# A Nanobody Interface with a Cyclic-Phosphate Processing Receiver Domain

The starting design is a nanobody (VHH) of 125 residues that rests all three of its CDR loops on the target, a cyclic-phosphate processing Receiver domain-containing protein from unclassified Deltaproteobacteria. Every structure and every effect on binding described here comes from computational prediction, not from measurement.

Target sequence: MLSQLDAMPGGCVFDDFNSQEEQPSILALEDEDYRIGVFEEMFAPHTVVATDFVPEFLKLAERGSWRLILMDHDLSTEADAITGVDASIYLADPEGAAFAASSHTPIVVHSLNLPAAGEMLKCLWTWEGPLIRVPFHRLPEYGSWLMSLIG

Starting design: QVQLVESGGGLVQAGGSLRLACIASGRTSFLLKDAWFRQAPGKEREFVAAIGAAEDSPYYGESVKGRFTISRDNAKNTVYLQMNRLKPEDTAVYFCAATRILDDVFSDDDQYKFWGQGTQVTVSS

Predicted starting complex, target first:
């Protein structure tokens, strides 16, 4: 009579409630879909949450429990757009909620805009966790080391 | 809460050798670069050598390349500076430094957040 059990609505009887579904563990400030795909592949099985909108990025950082934060600088082509430097300033505010929740999380600044990446690191001086600057095209060289860092 | 303590300084004749050690304590797992700097009386602080956590290749200041060797023993949380063929112009206070920043810029002292007290090296002629 196994076929009668298959007719029951909802699948909840069949699911293991201790399922291996990973919680999101990597937060990315990034606007390019192909780069997000690279992160997903590089850091599998960790789940990547990405946004190109700095206020959303900061709100996500306030939730905490991130094992890695990946940050670009250039998020839009508009001349007065909010950038990774702006995100870094707010993230590094020791009185801010994002800092309170995430200040020990490793940050990778992967921007190809090298002067801007340097400025982001200066803005993050108060950060309490590791700060890594590796241009995006060199990130794969660091993949296994980064995986060991985030444990 | 990171503390760095140098040892191994002293007086040595020109041509001699010294080995400096820098022992790190506290929350050291976030330290990603270690370096040695030196400062002679009346001069600006000068970069000597550095080593990064993700890299196998140390980086050296031009005036010490080929004579000094930086190395790290992660089990002891200790960074060493082996100084060979010492010259009177190597006379300085030597400082170890560490940072949570890993990038391709090793010689910029602005990146190093933690510093030791310094150890004197005097090379007599």
């Amino acid at each position: 009579m196994l076929s009668q059990l298959d007719a029951m609505p909802g699948g909840c009887v069949f699911d293991d409630f201790n399922s291996q579904e990973e919680q999101p563990s990597i937060l990315a400030l990034e606007d390019e879909d192909y780069r997000i795909g690279v992160f997903e592949e590089m850091f599998a099985p960790h789940t990547v949450v990405a946004t190109d909108f700095v206020p959303e990025f900061l709100k996500l950082a306030e939730r905490g429990s991130w094992r890695l934060i990946l940050m670009d600088h250039d998020l839009s082509t508009e001349a007065d757009a909010i950038t990774g430097v702006d995100a870094s300033i707010y993230l590094a505010d020791p009185e801010g909620a994002a800092f309170a929740a995430s200040s020990h999380t490793p940050i990778v600044v992967h921007s190809l805009n090298l002067p801007a990446a340097g400025e982001m690191l200066k803005c993050l001086w108060t950060w309490e966790g590791p700060l890594i600057r590796v241009p995006f095209h060199r990130l794969p060289e660091y993949g296994s080391w980064l995986m060991s860092l985030i444990g | 809460q990171v503390q760095l303590v140098e040892s191994g300084g002293g007086l040595v004749q020109a041509g001699g050798s010294l080995r400096l050690a820098c022992i790190a304590s506290g929350r050291t797992s976030f330290l990603l670069k270690d370096a040695w700097f030196r400062q002679a009386p009346g001069k600006e602080r000068e970069f000597v050598a550095a080593i990064g956590a993700a890299e196998d290749s140390p980086y050296y200041g031009e005036s010490v390349k080929g004579r000094f060797t930086i190395s790290r023993d992660n089990a002891k949380n200790t960074v060493y500076l082996q100084m060979n063929r010492l010259k009177p112009e190597d006379t300085a206070v030597y400082f170890c430094a560490a940072t949570r920043i890993l990038d391709d810029v090793f010689s910029d002292d602005d990146q190093y957040k933690f510093w030791g007290q310094g150890t004197q090296v005097t090379v007599s002629s």

Numbering is sequential along each chain and follows no antibody scheme. In the binder's CDR3, the backbones of R100 and L102 pair with a target strand at L131 and R133. Binder I101 lies against L131, D103 forms a salt bridge with R133, and K113 hydrogen-bonds to the backbone of target loop residue W125. In CDR1, R27 hydrogen-bonds to target H104, F30 covers H104 and the loop from E128 to P130, and L32 meets P130, I132 and W145. A54 of CDR2 faces the target's helical residues Y142 and W145.

Each mutant is built on and compared with the current lead, the best design up to that point.

## CDR1 and CDR3 at the target loops

R27->Y in the binder is predicted to leave binding as it is. The arginine's hydrogen bond to target H104 disappears, and the tyrosine finds no lasting partner. That bond therefore seems dispensable in the starting design, which remains the current lead.

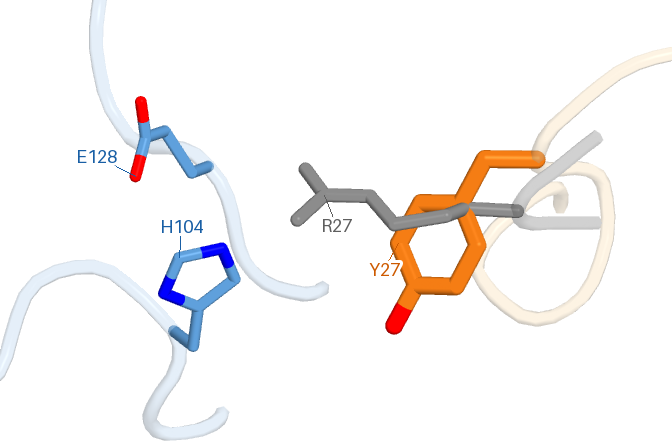
R27->Y near target H104 and E128, with the old side chain in gray, the new one in orange and target residues in blue. In every panel, a dashed line is a polar contact in that particular model; the text counts only contacts that most of the models share.

F30->I likely leaves complex formation unaffected and is not kept. The phenyl ring spans target H104, E128, G129 and P130, whereas the smaller isoleucine only grazes E128 and P130. Binder R100 also leaves E128 and hydrogen-bonds to the target backbone at W125 and W127, which may offset the lost packing.

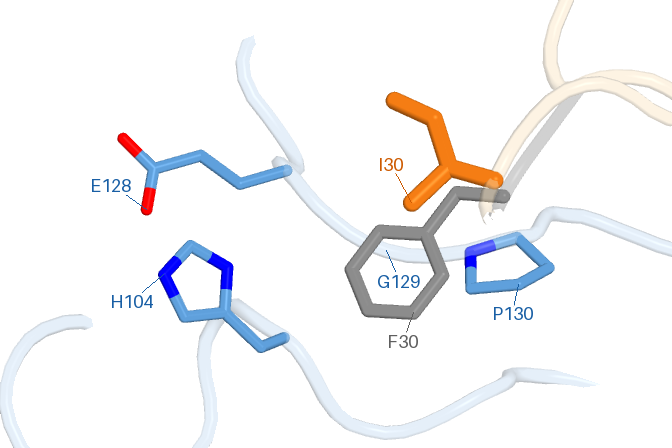
F30->I beside target H104, E128, G129 and P130.

The sequence containing R100->F is predicted to bind the target far more tightly, and it becomes the current lead. Phenylalanine gives up arginine's hydrogen bond to the backbone of target E128, but retains the packing against E128 and G129 and the backbone pairing with L131. Binder R27 now also rests on H104, and I101 on W125. Glycine leaves the main chain exposed, so a flat ring plausibly suits the surface at G129 better than a flexible, charged side chain that is costly to strip of water.

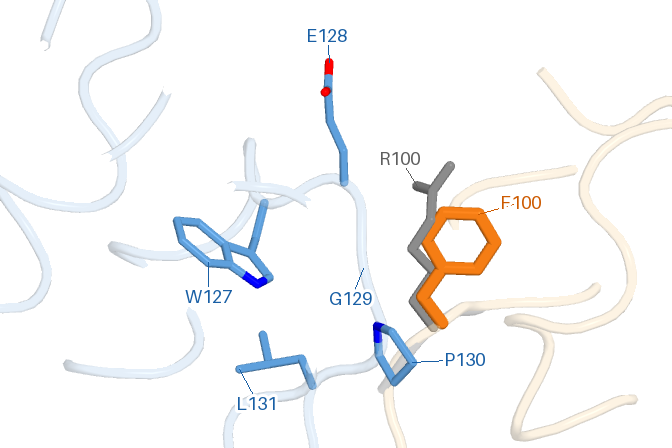
R100->F with target residues W127 through L131.

## CDR2 at the helical surface

Set against the current lead, the A54->Q mutant is judged equivalent in predicted binding and is not adopted. Glutamine lies against target Y142 and W145 just as alanine does, and its amide makes no new hydrogen bond to the target.

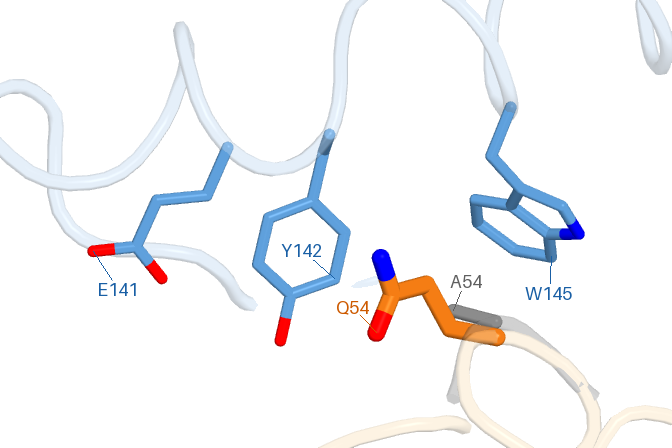
A54->Q facing target E141, Y142 and W145.

A54->P gives what is likely a better binder than the current lead, and it is carried forward with F100. Proline touches the same target residues, Y142 and W145, while binder A53 gains contact with W145 and L102 with I132. Proline packs well on aromatic rings and restricts its own backbone, and either property could help seat CDR2.

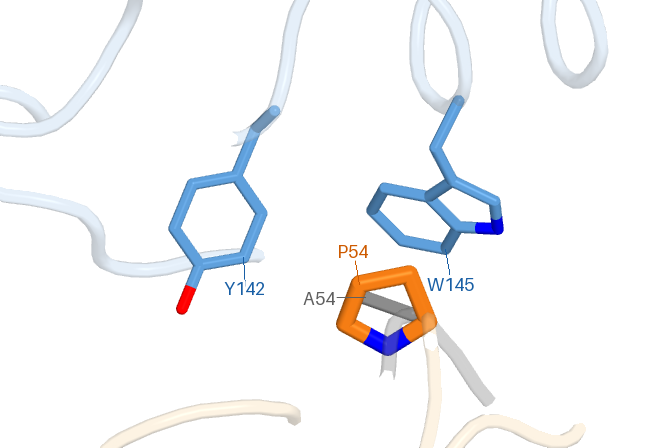
A54->P against target Y142 and W145.

## CDR1 around target H104

R27->L in the binder is predicted to weaken binding, so arginine stays. Leucine replaces neither the hydrogen bond nor the packing with target H104. Binder F30 also loses H104, E128 and G129, touching target L149 instead. Since tyrosine drops the H104 bond without penalty in the starting design, the disturbance of F30 or the changed background may matter more than the bond itself.

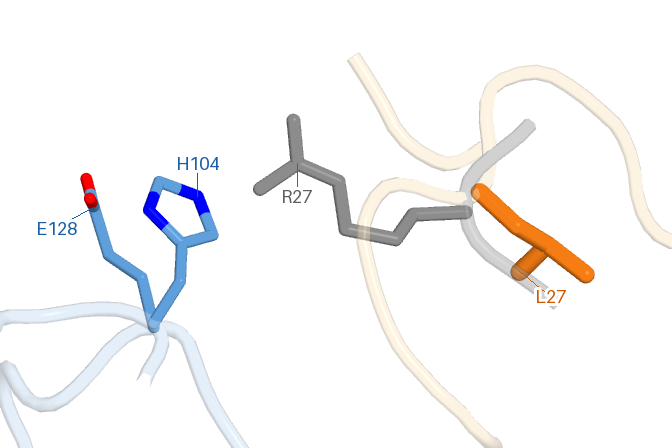
R27->L near target H104 and E128.

F30->L likely disfavors complex formation and is set aside. Leucine holds on to target P130 but loses H104, E128 and G129, while binder R27 gains a hydrogen bond to the E128 backbone. Reduced coverage is at most a partial explanation, because isoleucine also sheds packing here, in an earlier background, at no apparent cost.

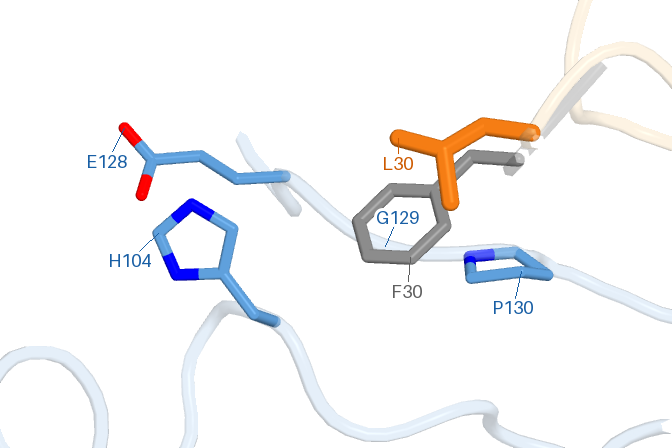
F30->L with target H104, E128, G129 and P130.

## CDR3 around target W125

The sequence containing K113->Y is predicted to bind far more loosely and is discarded. In the current lead, the lysine lies along target W125 and hydrogen-bonds to the backbone of W125 and W127. The mutant cannot be placed reliably on the target, so its contacts are unknown. A bulky, rigid tyrosine presumably cannot stand in for a slender chain that delivers an ammonium group to backbone carbonyls.

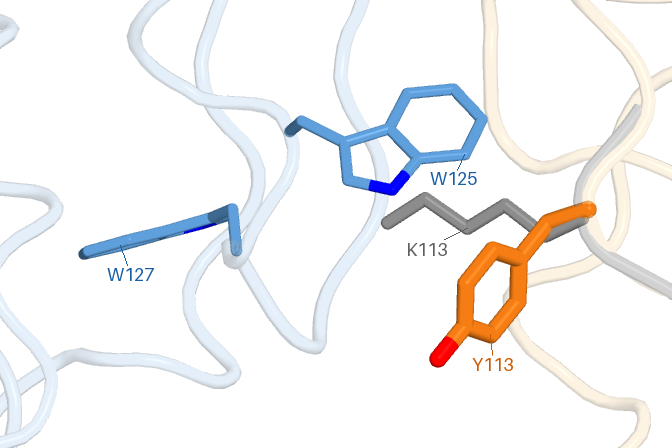
K113->Y laid onto the earlier design's pose, with target W125 and W127.

The I101->M mutant is computed to bind about as well as the current lead, which stands. Isoleucine touches target W125 and L131; the longer, unbranched methionine keeps W125 and exchanges L131 for L121. One hydrophobic contact appears to substitute for another.

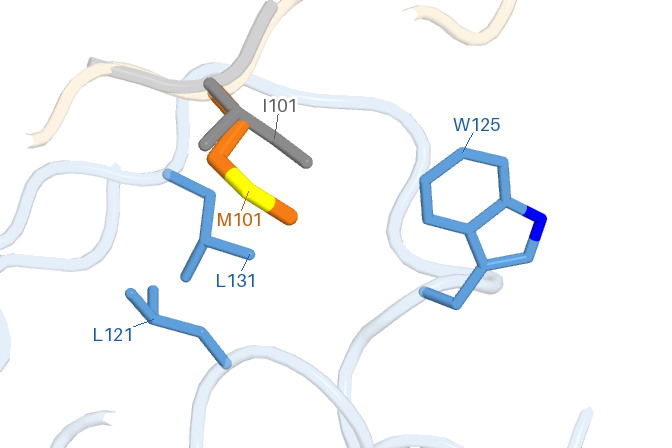
I101->M among target L121, W125 and L131.

Y112->R yields what is likely a far poorer binder than the current lead and is not retained. The tyrosine only brushes target W125, whereas arginine hydrogen-bonds to its backbone, and binder D104 gains a bond to target Y142. However, binder K113 loses both its hydrogen bond and its packing with W125, and I101 loses W125 too. The new arginine may compete with the neighboring lysine for this loop, which would agree with the sensitivity of position 113.

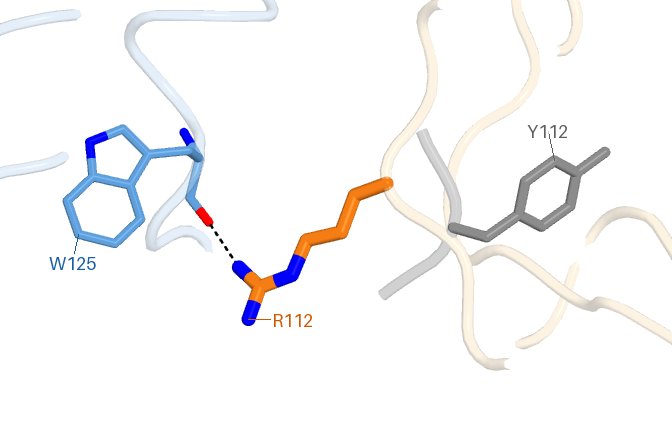
Y112->R next to target W125.

I101->Q in the binder is expected to leave binding unchanged, and isoleucine is kept. Glutamine retains target L131 and trades W125 for L121, which binder D103 now touches as well. The tolerance of a polar amide suggests that this site does not demand a strictly hydrophobic side chain.

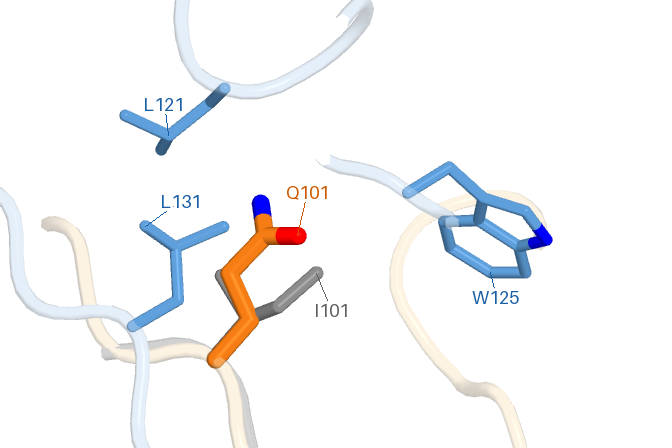
I101->Q with target L121, W125 and L131.

## The CDR2 and CDR1 contacts

P54->W likely has no appreciable effect on complex formation, so proline remains. The large indole reaches target E141 in addition to Y142 and W145, but the contacts that arrived with proline, binder A53 on W145 and L102 on I132, are lost. Broader local packing may balance a less snug fit elsewhere.

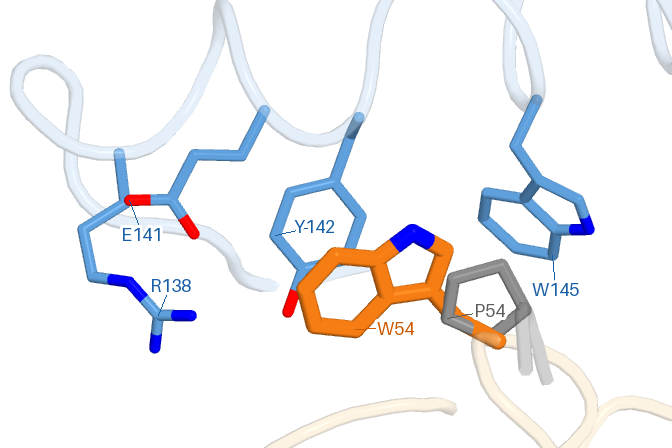
P54->W facing target R138, E141, Y142 and W145.

The sequence containing F30->N is predicted to bind about as tightly as the current lead and does not replace it. Of the ring's packing contacts, asparagine preserves only target P130, but it adds a hydrogen bond to the E128 backbone. That polar interaction, which a leucine side chain cannot offer, may compensate for the smaller surface.

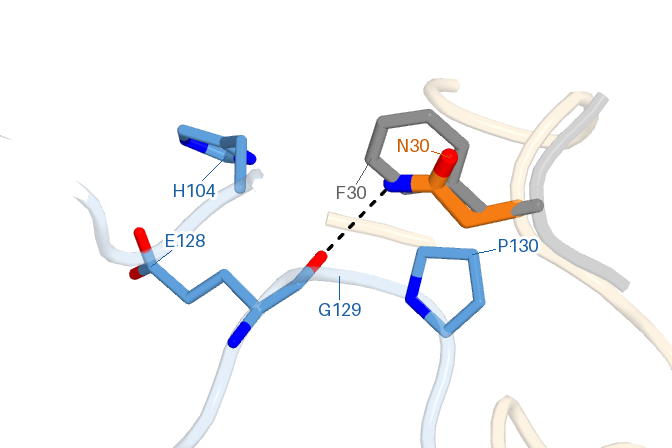
F30->N beside target H104, E128, G129 and P130.

## CDR3 along the target strand

Compared with the current lead, the D103->T mutant is judged better in predicted binding and takes its place. By this stage the aspartate rests against target R133 without the salt bridge of the starting design, and threonine rests on the same residue. The contacts thus leave the gain unexplained. Possibly the β-branched threonine favors an extended backbone, or a neutral side chain is easier to bury.

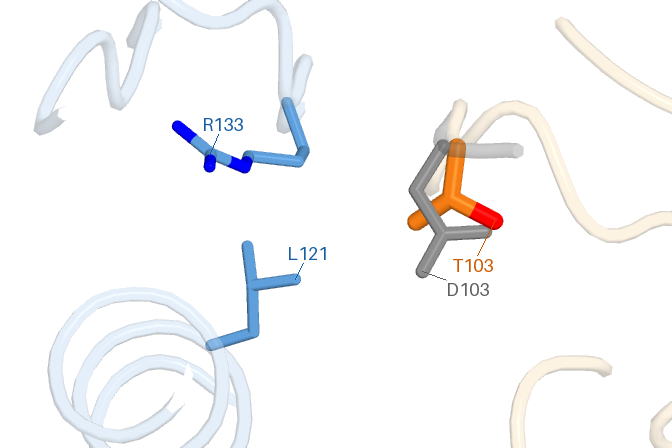
D103->T near target L121 and R133.

L102->S makes what is likely a far poorer binder than the current lead and is rejected. Serine maintains the backbone hydrogen bonds with target L131 and R133 and still touches I132, but it no longer reaches W145. Strand pairing alone appears insufficient without a hydrophobic side chain against the tryptophan.

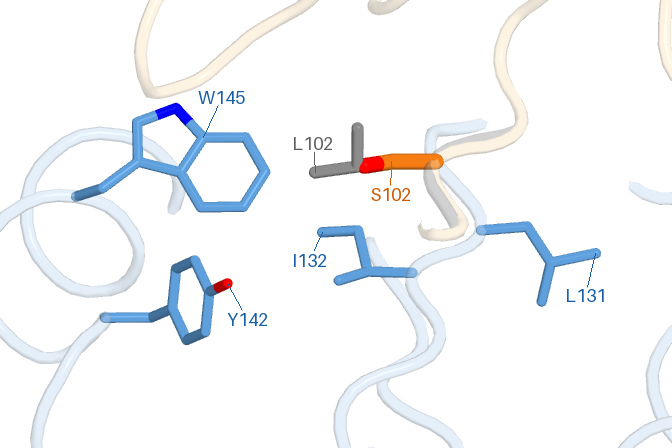
L102->S with target L131, I132, Y142 and W145.

I101->L in the binder leaves predicted binding much as it is and is not carried forward. Like glutamine, leucine keeps target L131 and contacts L121 in place of W125. Several arrangements among these target side chains seem to serve equally well.

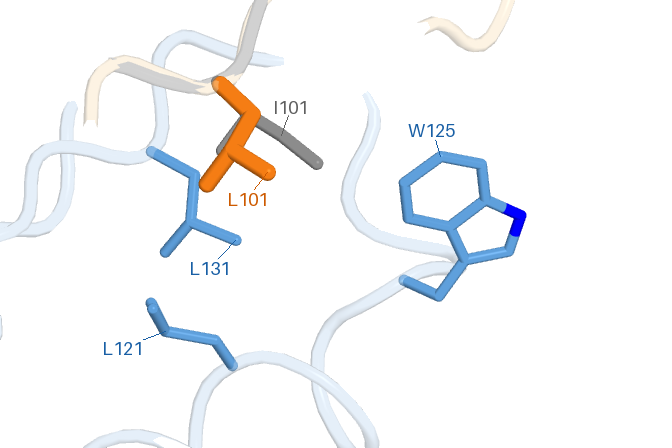
I101->L among target L121, W125 and L131.

## The assembled interface

The best design overall is A54->P/R100->F/D103->T. It is predicted to bind far better than the starting design, and its interface is modelled with confidence. In that model, binder D104 also forms a salt bridge with target R138, and R27 leans on target H104 without a hydrogen bond.

Final design: QVQLVESGGGLVQAGGSLRLACIASGRTSFLLKDAWFRQAPGKEREFVAAIGAPEDSPYYGESVKGRFTISRDNAKNTVYLQMNRLKPEDTAVYFCAATFILTDVFSDDDQYKFWGQGTQVTVSS

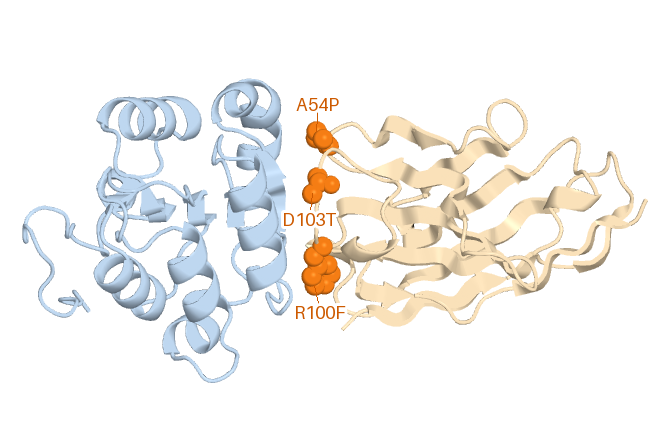
The whole final complex, with the target in pale blue, the binder in pale orange and the side chains that differ from the start as orange spheres.

The predictions favor a binder whose CDR3 pairs with the target strand at L131 and R133 and supports that pairing with suitable side chains. These are an aromatic ring at binder position 100 over target E128 and G129, a leucine at 102 that reaches W145, and a neutral threonine in preference to aspartate at 103. They also favor lysine at 113, bonded to the target backbone at W125 and W127, with tyrosine retained beside it. In CDR2, a ring at position 54 suits target Y142 and W145: proline improves on alanine, and tryptophan does about as well as proline.

Binder position 101 is permissive, accepting methionine, glutamine or leucine, while none of the CDR1 substitutions improves on R27 and F30. The changes to avoid, on these predictions, are above all a small polar residue at 102, tyrosine at 113 and arginine at 112, followed by leucine at either 27 or 30.